Engineer: What is the starting design, and how does it sit on its target?

Analyst: It is a 93-residue helical minibinder for a phosphoribosylpyrophosphate synthetase sequence from Chitinophagaceae, possibly a single domain. The model finds no reliable placement for it. All structures here are computed, and each mutation's effect is inferred from those predictions rather than measured.

Engineer: For reference, the target is: MTTQPTFDTMSEAVAGLRQLGYSYDLNLEDTCLRYAEGQLVLYPADFQIDYVFRFEGETDPGDENVVYAIASPLYAIKGILVSAYGVYADAMCEQMLRKLQFHQ

And the starting binder, our first parent, is: PSEESERVLRYIEEYEESLSPEERRRLLRRMAEVAPYMESERGRLAAHFVKVYWESDNPEAAARIKAAVKDILDGMGEEELDRFFEQLREIQQ

Predicted complex (target, then binder):
Amino acid sequence: MTTQPTFDTMSEAVAGLRQLGYSYDLNLEDTCLRYAEGQLVLYPADFQIDYVFRFEGETDPGDENVVYAIASPLYAIKGILVSAYGVYADAMCEQMLRKLQFHQ
Amino acid sequence: PSEESERVLRYIEEYEESLSPEERRRLLRRMAEVAPYMESERGRLAAHFVKVYWESDNPEAAARIKAAVKDILDGMGEEELDRFFEQLREIQQ
């Protein structure tokens, strides 16, 4: 079972991932992912990336939007990270950059 | 808040330690049945991690899960925490 879902738009990807059980909305920070309410922190070792979907920005082709399907076996959760790739990458620590850029 | 959240966390830790395997299985079933009725989203999230904590056989994972529960409880207001604790204690009954 190696079939990956496909989506035409970012909105469809988010909706589709929610239907697949990725129900937690995650925010990117320099050293971790944070659940939107701020109660849960996932460091690079705490999560894995199941799928990655890339969408170009409509106004600037260099502005890539990326949707990650994230799983954390440690906390028994699955969530979604939406990231507008850009200047924030300069603030991320090396472990987070390697994780998100190389899908590790 | 931090004193009360520490008290709640200690209850969670100590309660599980006192259970027989059969009592533990019954507790986990009741957690799954009650968790949707926690009054807040944070309460439902905390209940989820309490269940995962009680299910864990890995001490390092258990410690990290317990820390996650603490963070959630510390983020609760006093009334929210009191209600969560009341609901958690009702699962015993």
């Amino acid at each position: 079972m190696t079939t990956q879902p496909t989506f035409d738009t970012m909105s469809e990807a988010v909706a589709g991932l929610r239907q697949l059980g990725y129900s937690y909305d995650l925010n990117l920070e320099d050293t971790c992912l944070r659940y939107a309410e701020g109660q849960l922190v996932l460091y690079p070792a705490d999560f894995q990336i199941d799928y990655v979907f890339r969408f170009e920005g409509e106004t600037d082709p260099g502005d890539e939007n990326v949707v990650y399907a994230i799983a954390s076996p440690l906390y028994a959760i699955k969530g979604i990270l939406v990231s507008a790739y850009g200047v924030y990458a300069d603030a991320m620590c090396e472990q987070m950059l390697r994780k998100l850029q190389f899908h590790q | 808040p931090s004193e009360e959240s520490e008290r709640v966390l200690r209850y969670i830790e100590e309660y599980e330690e006192s259970l027989s395997p059969e009592e533990r299985r019954r507790l986990l079933r009741r957690m799954a049945e009650v968790a949707p009725y926690m009054e807040s989203e944070r309460g439902r999230l905390a209940a989820h991690f309490v269940k995962v904590y009680w299910e864990s056989d890995n001490p390092e994972a258990a410690a990290r899960i317990k820390a996650a529960v603490k963070d959630i409880l510390d983020g609760m207001g006093e009334e929210e925490l009191d209600r969560f604790f009341e609901q958690l204690r009702e699962i015993q009954q």

What does the binder mutation A68L do?

Analyst: It is predicted to be beneficial. The previously unplaced binder now docks, with L68 in helix 4 resting against target Y75. Leucine's longer nonpolar side chain probably reaches a ring that alanine cannot. This mutant becomes the parent.

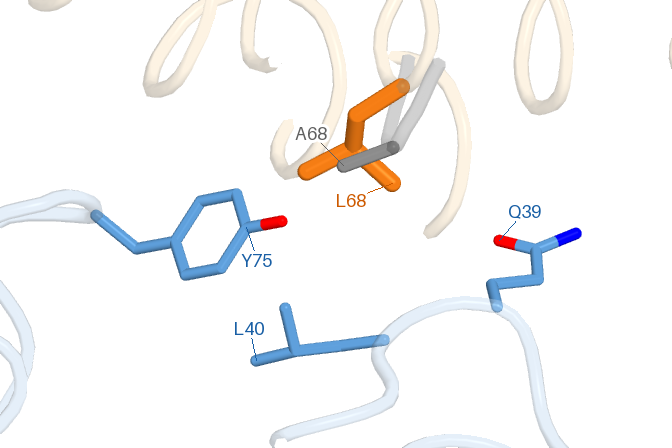
A68L near target Q39, L40 and Y75, with the old side chain gray, the new one orange and target residues blue. Dashes in these pictures mark polar contacts in a single prediction; the text goes by what most predictions agree on, which may be fewer bonds.

Engineer: What about E41P, in helix 3?

Analyst: That is a large predicted loss. Binder E41 only grazes target Y35, yet with proline the binder has no dependable position. Proline may disturb the helix backbone, since so faint a contact hardly explains the result.

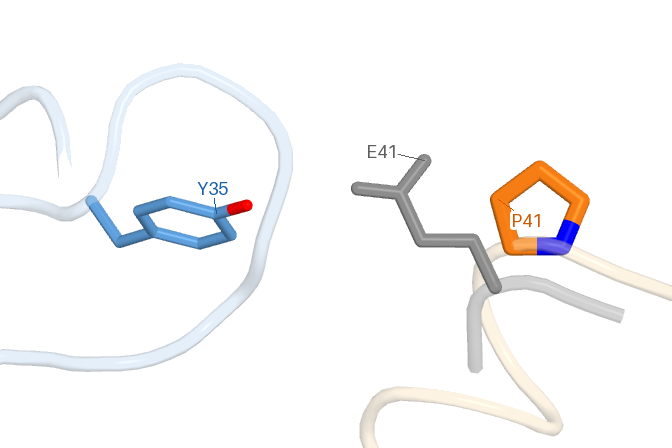
E41P beside target Y35.

Engineer: And P1S, at the N-terminus?

Analyst: It is predicted to be neutral. Neither proline nor serine in this loop keeps hold of the target, so the parent stays.

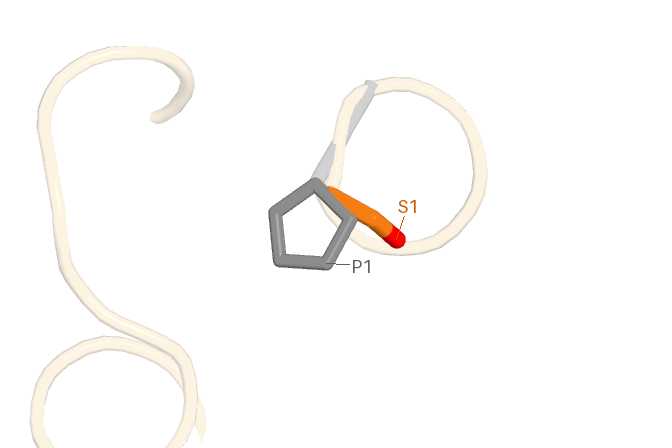
P1S, with the old binder laid onto the new pose and no target residue close enough to draw.

Engineer: How does V52W fare?

Analyst: It is predicted to destabilize the complex severely. Binder V52, in helix 3, lies against target Y75, and with tryptophan the docking becomes uncertain. The bulky indole probably cannot fit there.

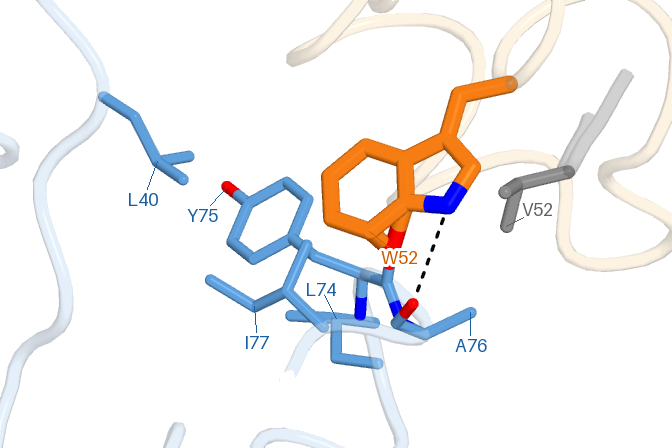
V52W among target L40, L74, Y75, A76 and I77.

Engineer: And a smaller residue there, V52A?

Analyst: That is predicted to be deleterious, though less so than tryptophan. Again no clear pose emerges. Alanine likely leaves a gap beside target Y75, suggesting that valine is about the size this spot needs.

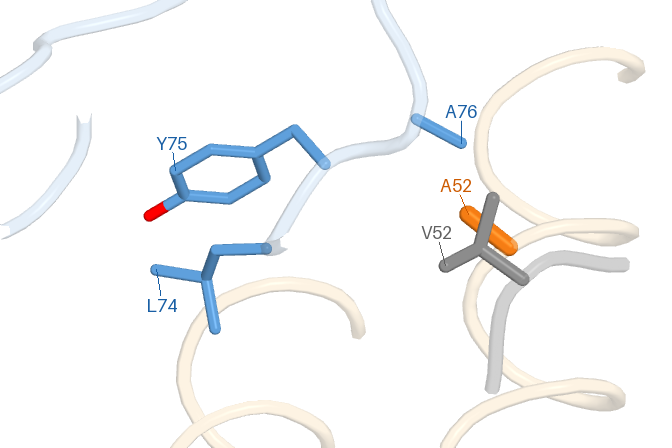
V52A near target L74, Y75 and A76.

Engineer: What does G75A do in binder helix 4?

Analyst: It is predicted to boost binding. Glycine makes no lasting contact, while alanine just brushes target Q39. Alanine's stronger helix preference may matter more than that touch. The parent is now A68L+G75A.

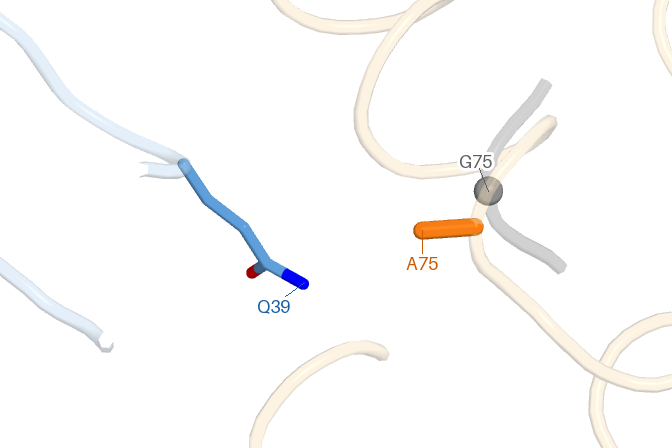
G75A beside target Q39.

Engineer: What happens with H48Q?

Analyst: It is predicted to diminish binding sharply. Binder H48, in helix 3, hydrogen-bonds to the backbone of target Y75 and A76 and presses against A76 and I77. Glutamine can also form hydrogen bonds, but it yields no convincing placement, perhaps because it lacks the ring's fixed geometry.

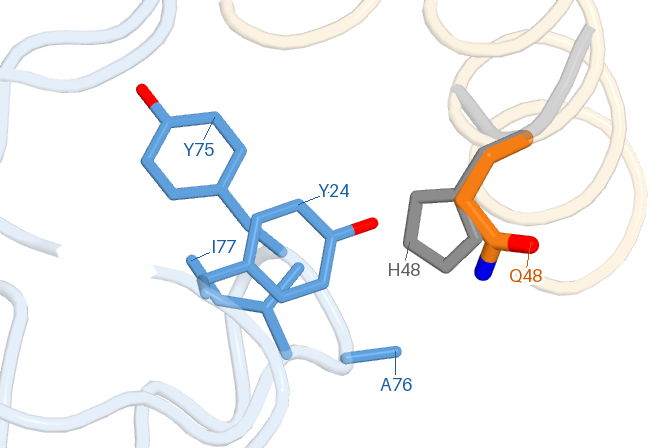
H48Q, laid onto the parent's pose, near target Y24, Y75, A76 and I77.

Engineer: How about I72A, in helix 4?

Analyst: A large loss is predicted. Binder I72 sits against target Q39, which alanine scarcely reaches, and binder I65 also loses its contact with target L74. Isoleucine's bulk may help seat the whole helix.

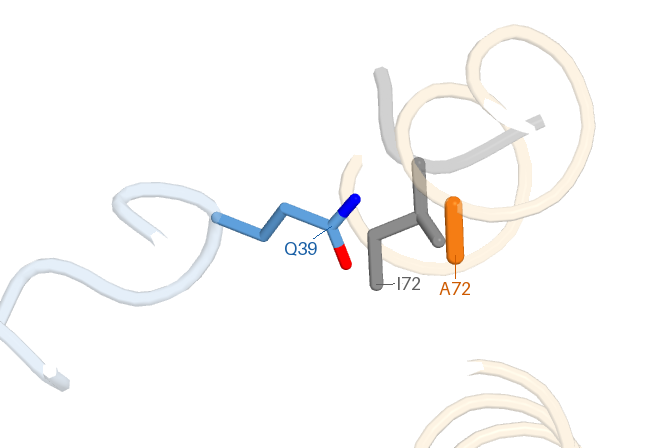
I72A beside target Q39.

Engineer: Back at binder position 48, what does H48I do?

Analyst: It is predicted to be strongly deleterious. Isoleucine's side chain cannot make histidine's hydrogen bonds to the target backbone, and the binder loses its defined pose. Together with glutamine, this suggests that the site needs both polarity and a particular shape.

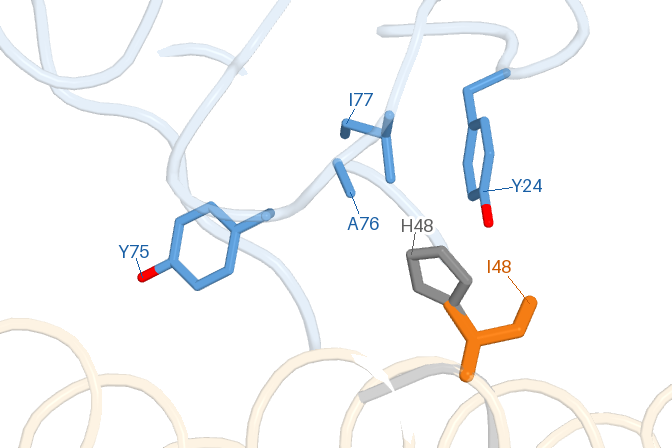
H48I, laid onto the parent's pose, near target Y24, Y75, A76 and I77.

Engineer: What about F49Y, in helix 3?

Analyst: The complex is predicted to be greatly destabilized. Binder F49 nestles among target L40, Y75 and I77, whereas the tyrosine mutant has no reliable placement. The added hydroxyl may be crowded, or buried without a partner, in this largely nonpolar patch.

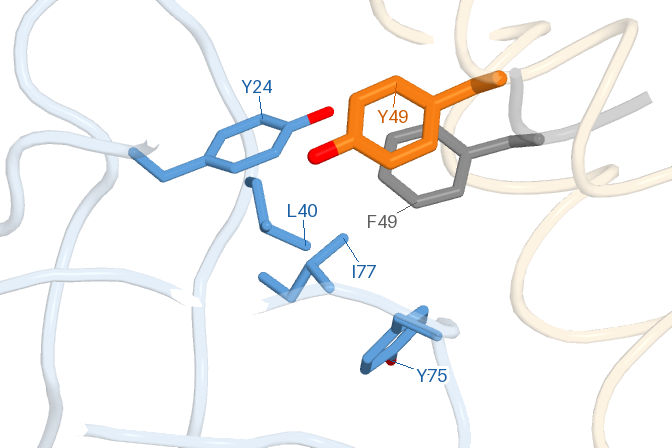
F49Y among target Y24, L40, Y75 and I77.

Engineer: And F49L?

Analyst: That is a predicted gain. Leucine keeps target Y75 but gives up L40 and I77. Meanwhile binder L45 picks up target L40, and binder E41 settles against target Y35. The smaller side chain may let helix 3 seat better. The parent becomes F49L+A68L+G75A.

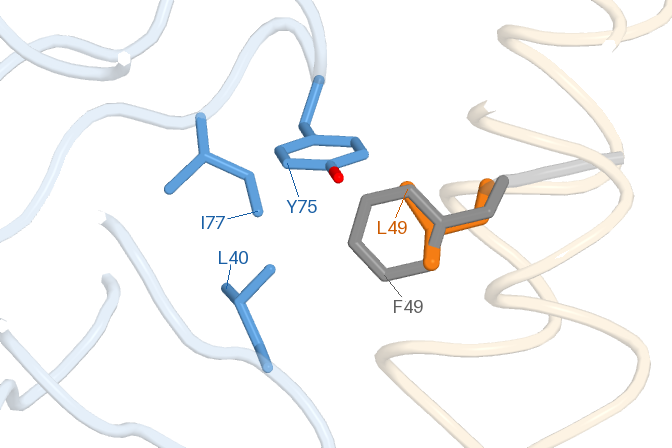
F49L near target L40, Y75 and I77.

Engineer: What does L49I do from there?

Analyst: Predicted binding is essentially unchanged. Isoleucine also leans on target Y75, although binder V52 loses touch with target A76. Either midsized aliphatic residue seems to fit, and the parent keeps leucine.

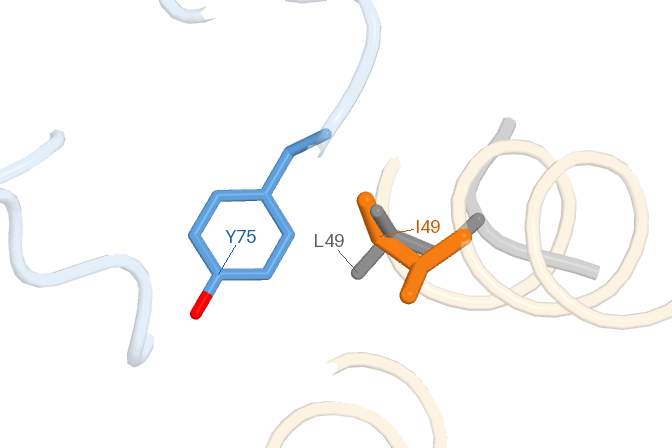
L49I beside target Y75.

Engineer: How does the charge reversal E41R fare?

Analyst: It is predicted to be neutral. Glutamate rests on target Y35, while arginine only skims Y35 and E37, and binder L45 gains target Y24. Charge at this position appears to matter little, and the mutation is not kept.

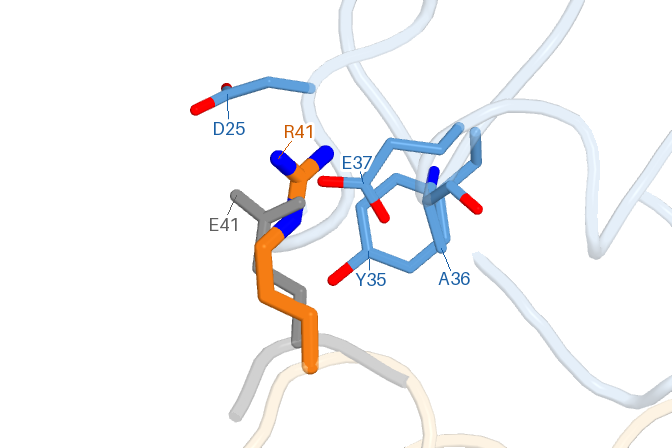
E41R near target D25, Y35, A36 and E37.

Engineer: What about I72F?

Analyst: It is predicted to diminish binding. Phenylalanine lies against target Q39 as isoleucine does, while binder L45 trades target L40 for Y24. Those contacts do not clearly explain the loss. Given the alanine result, an intermediate size may suit position 72.

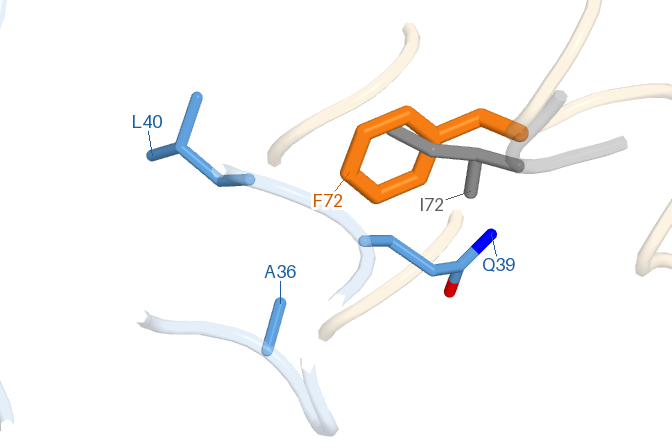
I72F near target A36, Q39 and L40.

Engineer: And E41P on the current parent?

Analyst: Here it is predicted to stabilize the complex. Binder residue 41 moves from target Y35 to E37, L45 exchanges target L40 for Y24, and binder L68 and D71 both gain target Q39. The same mutation is a large predicted loss before G75A and F49L are present. One or both may allow a pose that accommodates proline, but these mutants cannot say which. E41P joins the parent.

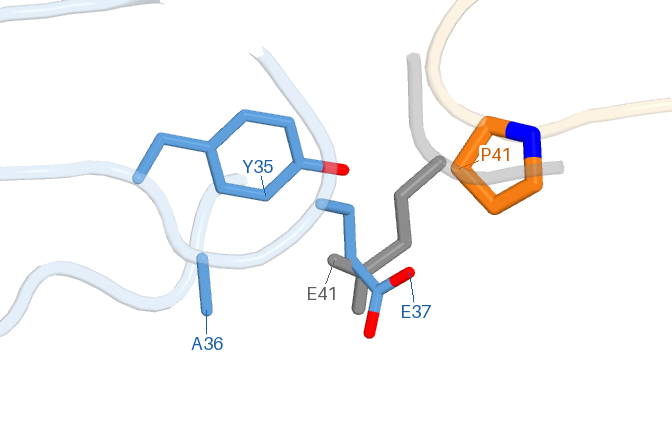
E41P near target Y35, A36 and E37.

Engineer: What does L45F do in helix 3?

Analyst: It is predicted to be highly deleterious. Phenylalanine keeps leucine's contacts with target Y24 and Y35 and adds L40, but binder D71 loses target Q39. The larger ring may push helix 4 out of position, so an added contact need not mean a better fit.

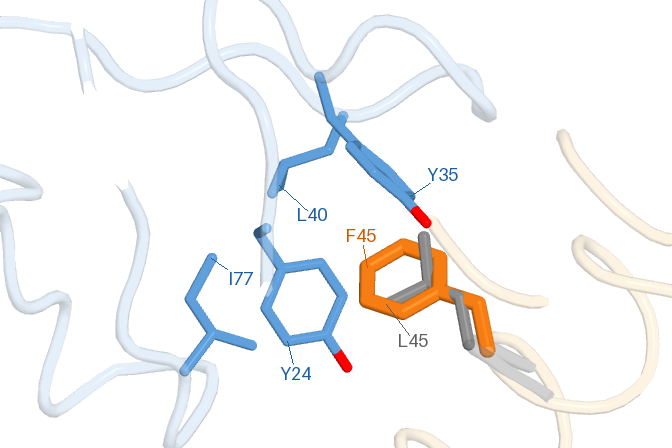
L45F among target Y24, Y35, L40 and I77.

Engineer: Which design comes out best overall?

Analyst: E41P+F49L+A68L+G75A, a large predicted gain over the start, with a confidently modelled interface. Its sequence is: PSEESERVLRYIEEYEESLSPEERRRLLRRMAEVAPYMESPRGRLAAHLVKVYWESDNPEAAARIKALVKDILDAMGEEELDRFFEQLREIQQ

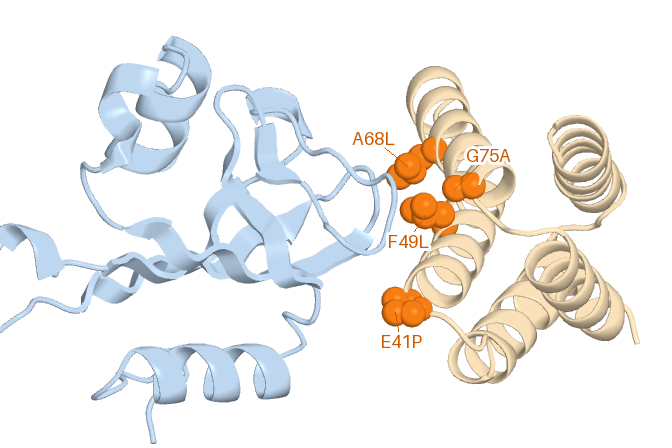
The final complex, with the target pale blue, the binder pale orange and side chains that differ from the start as orange spheres.

Engineer: So what does this target want from a binder?

Analyst: The predictions favor a close nonpolar fit around target Y75, supplied by binder L49, V52, I65 and L68 from helices 3 and 4. Binder H48 adds hydrogen bonds to the backbone of target Y75 and A76, and neither glutamine nor isoleucine substitutes for it. Binder R64 forms a salt bridge with target D46 and lies against L74, though no mutant tests its contribution.

Toward the target loop carrying Y35 to L40, binder L45 meets Y24 and Y35, P41 meets E37, L68 meets Q39 and L40, and D71 meets Q39. Proline at binder position 41 is favored only with the other mutations in place. Alanine is preferred to glycine at binder position 75, and isoleucine to alanine or phenylalanine at 72, although neither position is among the final contacts.

Overall, the predictions favor midsized aliphatic side chains around that histidine. They argue against aromatic rings at binder positions 45, 49, 52 and 72, and against shrinking 52, 68 or 72 to alanine.